# Fitting a minibinder to the loops of a YceI-like protein

This site posed a mixed chemical problem: its loops carried methionine, phenylalanine, leucine and valine close to asparagine, glutamine and arginine. A binder had to cover the greasy side chains without leaving their polar neighbours short of partners.

The target was a lipid/polyisoprenoid-binding YceI-like domain-containing protein from Streptomycetaceae, and the starting design was a 73-residue minibinder. All structures were predicted, and every outcome came from comparing computed interfaces, not from measurement.

Target sequence: MTTASPKPGQYAIDGPRSEITFVTKHMFGLGTVRGSFRLRDGSVSLAEPLTGSRVHAVADAGSFHTGNSNRDRQVVSKALLDADAYPEIVFTSTRAELDAAGAWALPGQLSAHGVRAPVTFTVTKAEVDGDEIAVVATATVDRYAHGVTRLKGVAARYLQLTATVRARHADAGSA

Starting binder: MSEFEFGDVKLDYEGEFDEEEEKLKAAFRKYLLEFLKRYGIELDNAFQFAFKDQDQFKKEVRKAYRKAKKEVQ

Backbone model:
Amino acid sequence: MTTASPKPGQYAIDGPRSEITFVTKHMFGLGTVRGSFRLRDGSVSLAEPLTGSRVHAVADAGSFHTGNSNRDRQVVSKALLDADAYPEIVFTSTRAELDAAGAWALPGQLSAHGVRAPVTFTVTKAEVDGDEIAVVATATVDRYAHGVTRLKGVAARYLQLTATVRARHADAGSA
Amino acid sequence: MSEFEFGDVKLDYEGEFDEEEEKLKAAFRKYLLEFLKRYGIELDNAFQFAFKDQDQFKKEVRKAYRKAKKEVQ
Repeated sequence: MTTASPKPGQYAIDGPRSEITFVTKHMFGLGTVRGSFRLRDGSVSLAEPLTGSRVHAVADAGSFHTGNSNRDRQVVSKALLDADAYPEIVFTSTRAELDAAGAWALPGQLSAHGVRAPVTFTVTKAEVDGDEIAVVATATVDRYAHGVTRLKGVAARYLQLTATVRARHADAGSA
Repeated sequence: MSEFEFGDVKLDYEGEFDEEEEKLKAAFRKYLLEFLKRYGIELDNAFQFAFKDQDQFKKEVRKAYRKAKKEVQ
């Protein structure tokens, strides 16, 4: 968080005002698919110094949406995400660090399709508004690392994710 | 299990390419587009076709790849 110094402490992610969007290629690069997952809930523990900050965020695997109903149904099916068996996509990070470009990074673990693998989110925008923070962070997700390996070429290996997160300081909201 | 690996089609769309591979990929994409046009399939609906008619999809992808290899030889 670089625009203003956010208040340390626990923040609750406002799922309805947050979203996960993604961009990926399909058909061997002929086209681009843009879509979203619902960010359900989560928490951010902002530490002082920020390097000790922690994140836990949960998205619904079954909320995969690209506006093509046949694709959406097939992606959440047993053949790919298997959202009935693995309904949650979970990101957990226990630290923040400055990367070589001077941006805050959140190295962590992403659990999807029942498989945990390393993922790093890079904070590209952060704003503080009283007891609320608004953060934009990006990551590249490798679906193969999660065992989601079907339809190679038709669906690209990598998804470019953008998390747009709003969170409110828990002490301010819970009183 | 029937993953969509396409025999001798070894294209990592996400990776770096040498000049020869880049020419092959360009031709391959052209013939993939021709395949979609022949079936009246919009690009956004190719995912559904790949799921519904996997064997036919694989045949068409392999045909497009063979045409592409022949073109760049």

Each step mutated the parent sequence, meaning the best binder up to that point.

## Helix 2 and the target surface beneath it

Step 1 introduced p.Asn45Asp in binder helix 2, where the asparagine had hydrogen-bonded to target Asn68. Predicted affinity improved over the parent sequence, and the mutation was kept. Aspartate made the same contact, so the gain may have come from a charged carboxylate being a stronger acceptor than an amide.

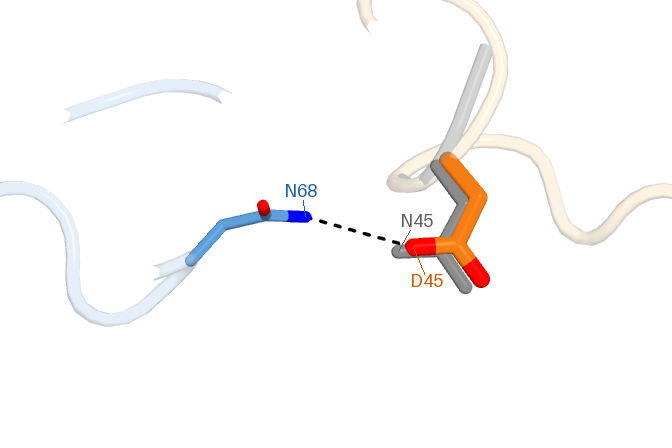
The p.Asn45Asp mutation beside target Asn68, with the old side chain gray, the new one orange and the target blue. Only one of the repeated predictions is pictured each time, with dashes for its possible hydrogen bonds; some don't hold up in repeat predictions, and the text doesn't count them.

Step 2, p.Phe47Tyr, altered a ring that had nestled among target Arg71, Gln74, Val75, Leu80, Leu151 and Val154. For this variant, computed affinity fell relative to the parent sequence. Tyrosine reached target His26 and Ala155 but left Gln74, Val75 and Leu80, suggesting that the added hydroxyl displaced the ring from a snug, largely nonpolar pocket.

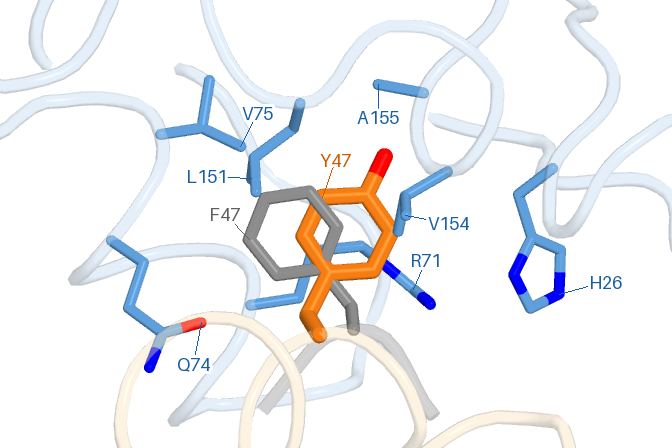
The p.Phe47Tyr mutation among target His26, Arg71, Gln74, Val75 and Ala155.

Step 3 replaced the same pocket-filling ring through p.Phe47Lys. The binder bearing it was predicted to engage the target far less tightly than the parent sequence. It could not be placed reliably, leaving no contacts to interpret, but burying a charge among nonpolar side chains was a plausible cost.

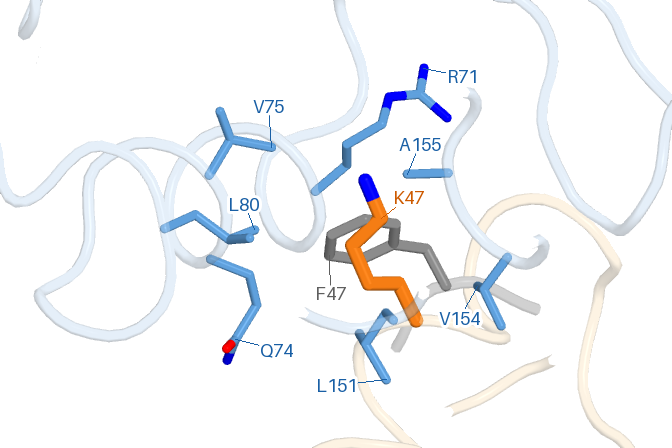
The p.Phe47Lys mutation with target Arg71, Val75, Leu80, Leu151 and Val154.

Step 4 was p.Leu43Thr. The leucine had rested against target His26, Met27 and Leu30, with its backbone hydrogen-bonded to His26. The variant showed greatly reduced binding in the prediction. Threonine still touched Met27 and Leu30 but lost both interactions with His26, while binder Glu5 gained a hydrogen bond to the backbone of target Leu151. The shorter, more polar side chain probably underfilled the site.

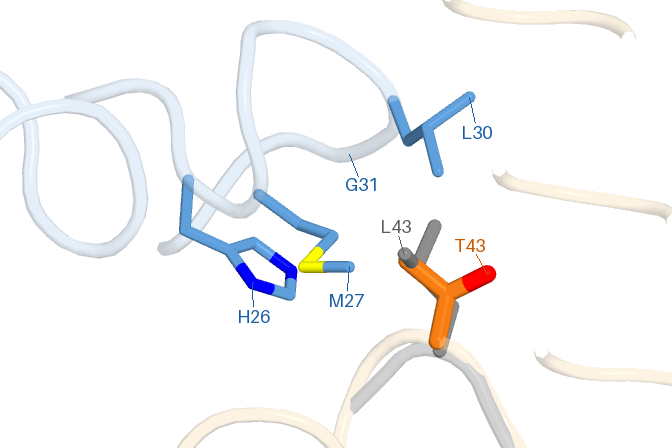
The p.Leu43Thr mutation beside target His26, Met27 and Leu30.

## The binder's loops and helices around target Phe28 and Gln74

Step 5, p.Tyr13Glu, changed a binder loop residue that had leaned on target Phe28. Modelled affinity improved over the parent sequence, and Glu13 was carried forward with Asp45. The glutamate only grazed target Tyr158. Binder Asp12 took up contact with target Phe28 as binder Phe6 released it, and binder Glu14 left Tyr158. These shifts did not clearly explain the gain.

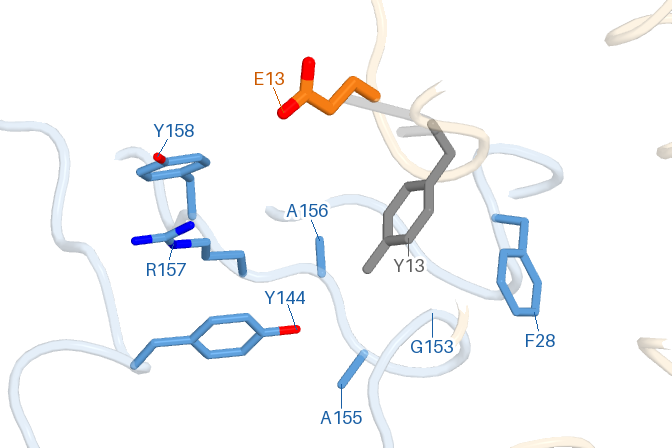
The p.Tyr13Glu mutation with target Phe28, Arg157 and Tyr158.

Step 6 combined p.Phe4Gly, p.Leu11Ala and p.Phe47Ile. Binder Phe4 had lain against target Phe28, Leu11 had brushed it, and Phe47 had filled its pocket. For this variant, predicted affinity fell steeply relative to the parent sequence. Gly4 held no lasting contact, Ala11 met target Phe28 and Lys152, and Ile47 kept only target Arg71, Leu151 and Val154. An underfilled pocket was a likely contributor, though the mutations were not separated.

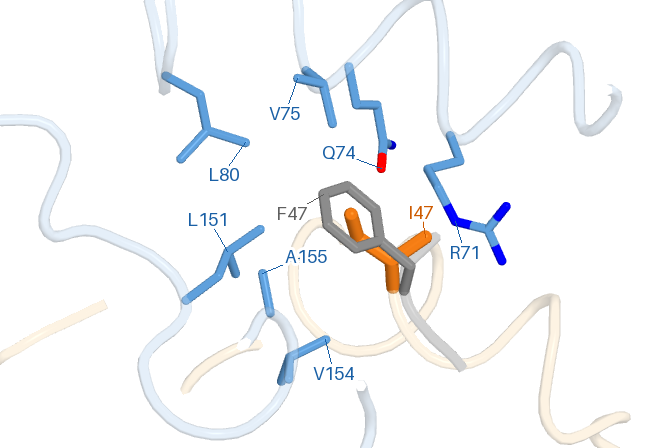
The p.Phe47Ile mutation among target Arg71, Val75, Leu80, Leu151 and Val154.

Step 7 joined p.Glu14Tyr, p.Arg29Ile and p.Gln48Asn. Binder Glu14 had touched target Lys25, Arg29 had lain along target Gly29 and Leu30 while hydrogen-bonding to the target Phe28 backbone, and Gln48 had hydrogen-bonded to target Asn70. This binder was predicted to engage far less tightly than the parent sequence. Tyr14 met target Tyr158, Ile29 kept only Leu30, and Asn48 bonded to target Gln74 instead. Losing the original hydrogen bonds may have mattered, but no single mutation could be blamed.

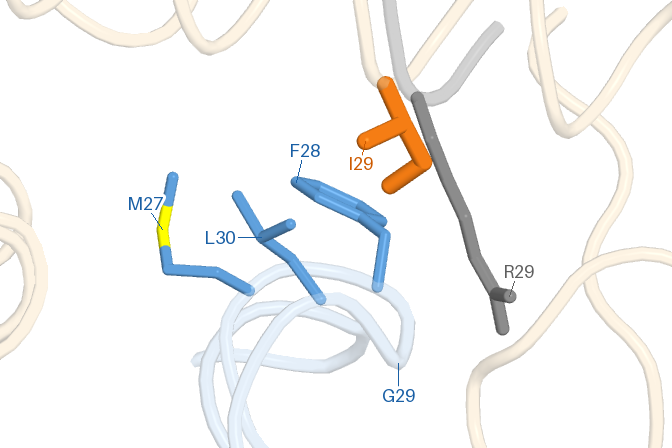
The p.Arg29Ile mutation beside target Phe28, Gly29 and Leu30.

## Helices 2 and 3 near target Asn70 and Leu151

Step 8, p.Lys52Glu, reversed the charge of a binder residue with no persistent target contact. The variant showed essentially unchanged computed binding and was not adopted. Glutamate only skimmed target Gln74 and, although contacts shifted elsewhere, the position seemed too peripheral for its charge to matter much.

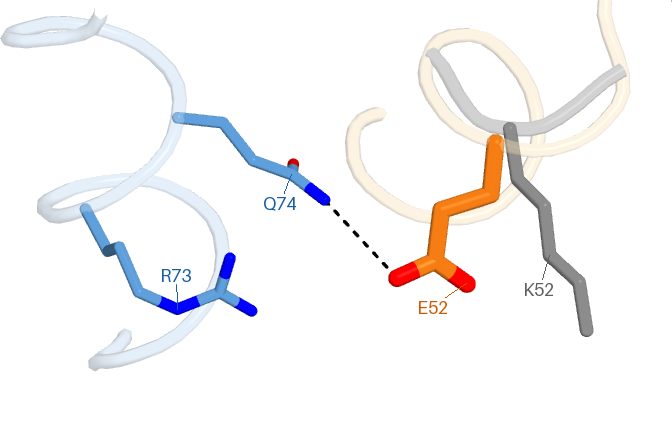
The p.Lys52Glu mutation near target Arg73 and Gln74.

Step 9 introduced p.Phe51His where the phenylalanine had spanned target Gln74, Ala79 and Leu151. Predicted affinity diminished sharply versus the parent sequence. Histidine retained only Gln74, so the smaller, more polar ring apparently could not cover the hydrophobic patch formed by Ala79 and Leu151.

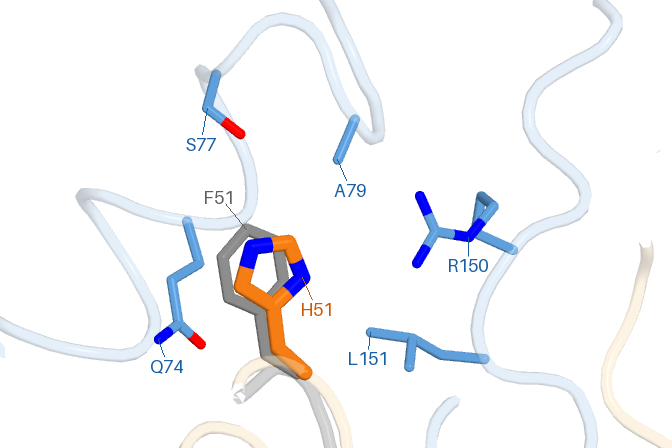
The p.Phe51His mutation with target Gln74, Ala79 and Leu151.

Step 10, p.Gln48Ile, removed a glutamine that had both touched and hydrogen-bonded to target Asn70. For this variant, modelled affinity fell relative to the parent sequence. Isoleucine lay against target Asn70 and Gln74, but its side chain could not hydrogen-bond, and the added packing seemingly did not compensate.

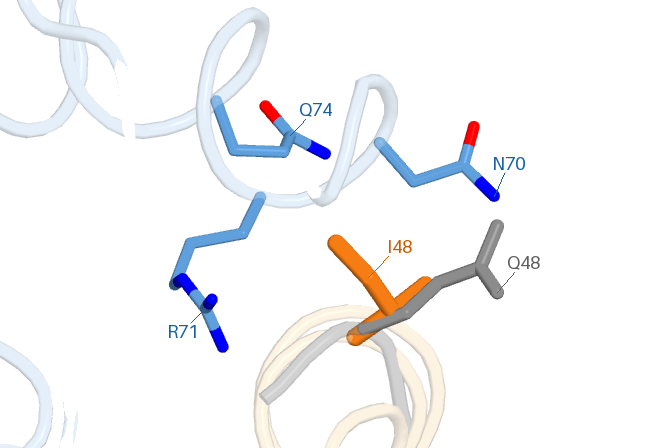
The p.Gln48Ile mutation beside target Asn70, Arg71 and Gln74.

Step 11 combined p.Ser2Tyr, p.Asp44Glu and p.Gln54Lys. Binder Ser2 had lacked a stable contact, and Gln54 had grazed target Arg150 and Leu151. Asp44 had formed a salt bridge with target Arg71 and bonded to target Asn68 through backbone and side chain. The variant showed greatly reduced predicted binding. Tyr2 reached target Tyr144, Lys152 and Arg157, Glu44 kept the salt bridge but lost the side-chain bond to Asn68, and Lys54 sat near the likewise positive Arg150. The lost bond or the repulsion could each have contributed.

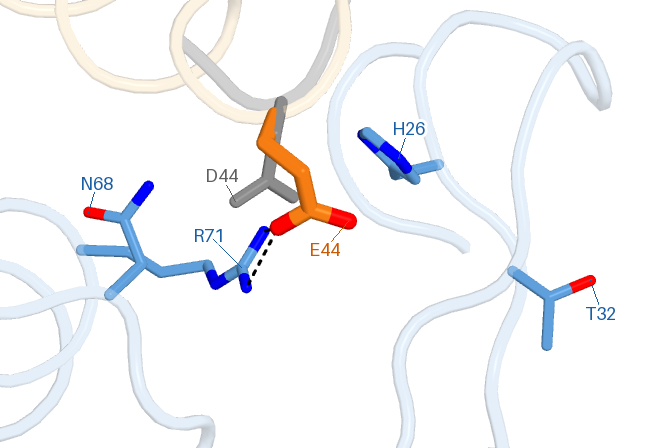
The p.Asp44Glu mutation with target His26, Asn68 and Arg71.

Step 12 brought together p.Glu3Lys, p.Gln48Tyr and p.Gln54Arg. Binder Glu3 had touched target Lys152, Gln48 had bonded to target Asn70, and Gln54 had skimmed target Arg150 and Leu151. This binder was expected to engage less tightly than the parent sequence. Lys3 made no lasting contact, Tyr48 met Asn70 without a hydrogen bond, and Arg54 put positive charge near Arg150. Repulsion was again plausible, but it was not isolated from the other changes.

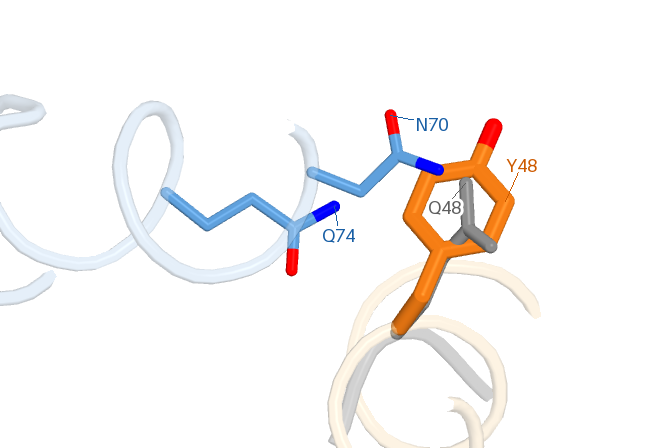
The p.Gln48Tyr mutation beside target Asn70 and Gln74.

## The target's Met27 loop and the neighbouring pocket

Step 13, p.Leu36Asn, changed a leucine in binder helix 1 that had pressed against target Met27. Computed affinity diminished greatly versus the parent sequence. Asparagine scarcely reached Met27, and the binder's own Phe28 lost contact with target Phe28. A polar amide probably made a poor cover for this greasy loop.

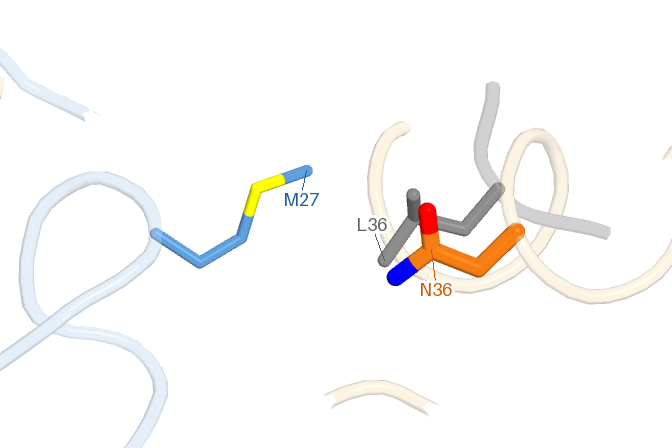
The p.Leu36Asn mutation beside target Met27.

Step 14 combined p.Asp12Glu, p.Arg29Tyr and p.Gln54Tyr. Binder Asp12 had touched target Phe28, Arg29 had bonded to that residue's backbone while touching target Gly29 and Leu30, and Gln54 had brushed target Arg150 and Leu151. For this variant, predicted affinity rose relative to the parent sequence, and all three mutations were kept. Glu12 made no persistent contact. Tyr29 preserved the arginine's interactions and added packing against target Phe28, while Tyr54 settled on Leu151 and hydrogen-bonded to the target Lys152 backbone. Pairing an aromatic face with a hydrogen bond probably suited these loops, although the credit could not be divided.

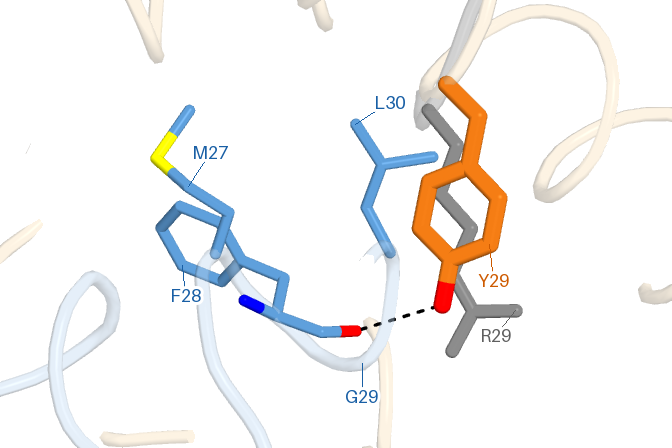
The p.Arg29Tyr mutation with target Phe28, Gly29 and Leu30.

Step 15 applied p.Phe47Leu to the ring still seated among target Arg71, Gln74, Val75, Leu80, Leu151 and Val154. The binder bearing it was modelled as engaging less tightly than the new parent sequence. Leucine lost Gln74, Val75 and Leu80, and binder Phe51 slipped off Leu151. Hydrophobicity alone appeared insufficient without phenylalanine's size and flat shape.

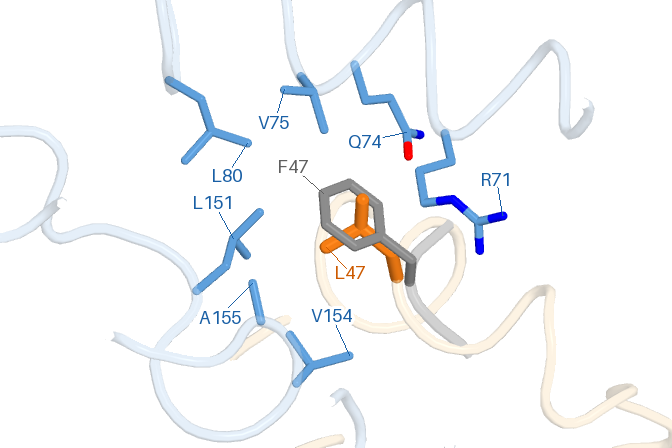
The p.Phe47Leu mutation among target Gln74, Val75, Leu80 and Leu151.

Step 16, p.Leu43His, replaced the leucine lying against target His26, Met27 and Leu30. The variant showed reduced predicted binding and was set aside. Histidine kept the backbone hydrogen bond to His26 but none of the packing. Together with the threonine result, this suggested that the position needed both.

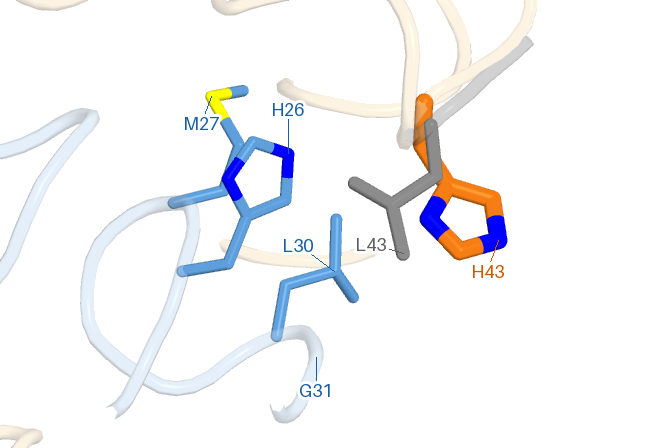
The p.Leu43His mutation beside target His26, Met27 and Leu30.

## The whole interface

The best design carried p.Asp12Glu, p.Tyr13Glu, p.Arg29Tyr, p.Asn45Asp and p.Gln54Tyr. It was predicted to bind far better than the starting design, with a confidently modelled interface.

Final binder: MSEFEFGDVKLEEEGEFDEEEEKLKAAFYKYLLEFLKRYGIELDDAFQFAFKDYDQFKKEVRKAYRKAKKEVQ

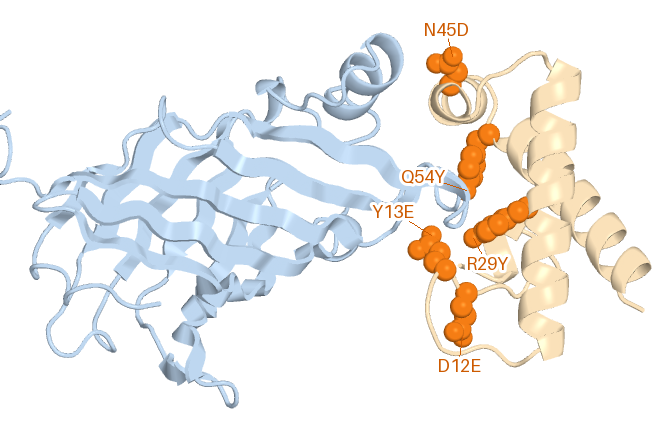
The final complex, with the target pale blue, the binder pale orange and side chains that differ from the start as orange spheres.

The predictions favored a closely fitted hydrophobic centre on the binder: Phe47 in the pocket, Phe51 across target Ala79 and Leu151, and Leu36 and Leu43 against the target's Met27 loop. Beside it they favored polar partners, with binder Asp44 and Asp45 at target Asn68, Asp44 also pairing with target Arg71, and Gln48 at target Asn70. Tyrosines at binder positions 29 and 54 added packing and hydrogen-bonded to the target backbone, though they were favored only as a set with Glu12. Glutamate was preferred to tyrosine at position 13 for unclear reasons.

The changes to avoid were smaller or more polar side chains in the hydrophobic centre and loss of the hydrogen bond to target Asn70. On weaker evidence from combined mutations, the predictions also disfavored lengthening binder Asp44 or placing positive charge near target Arg150.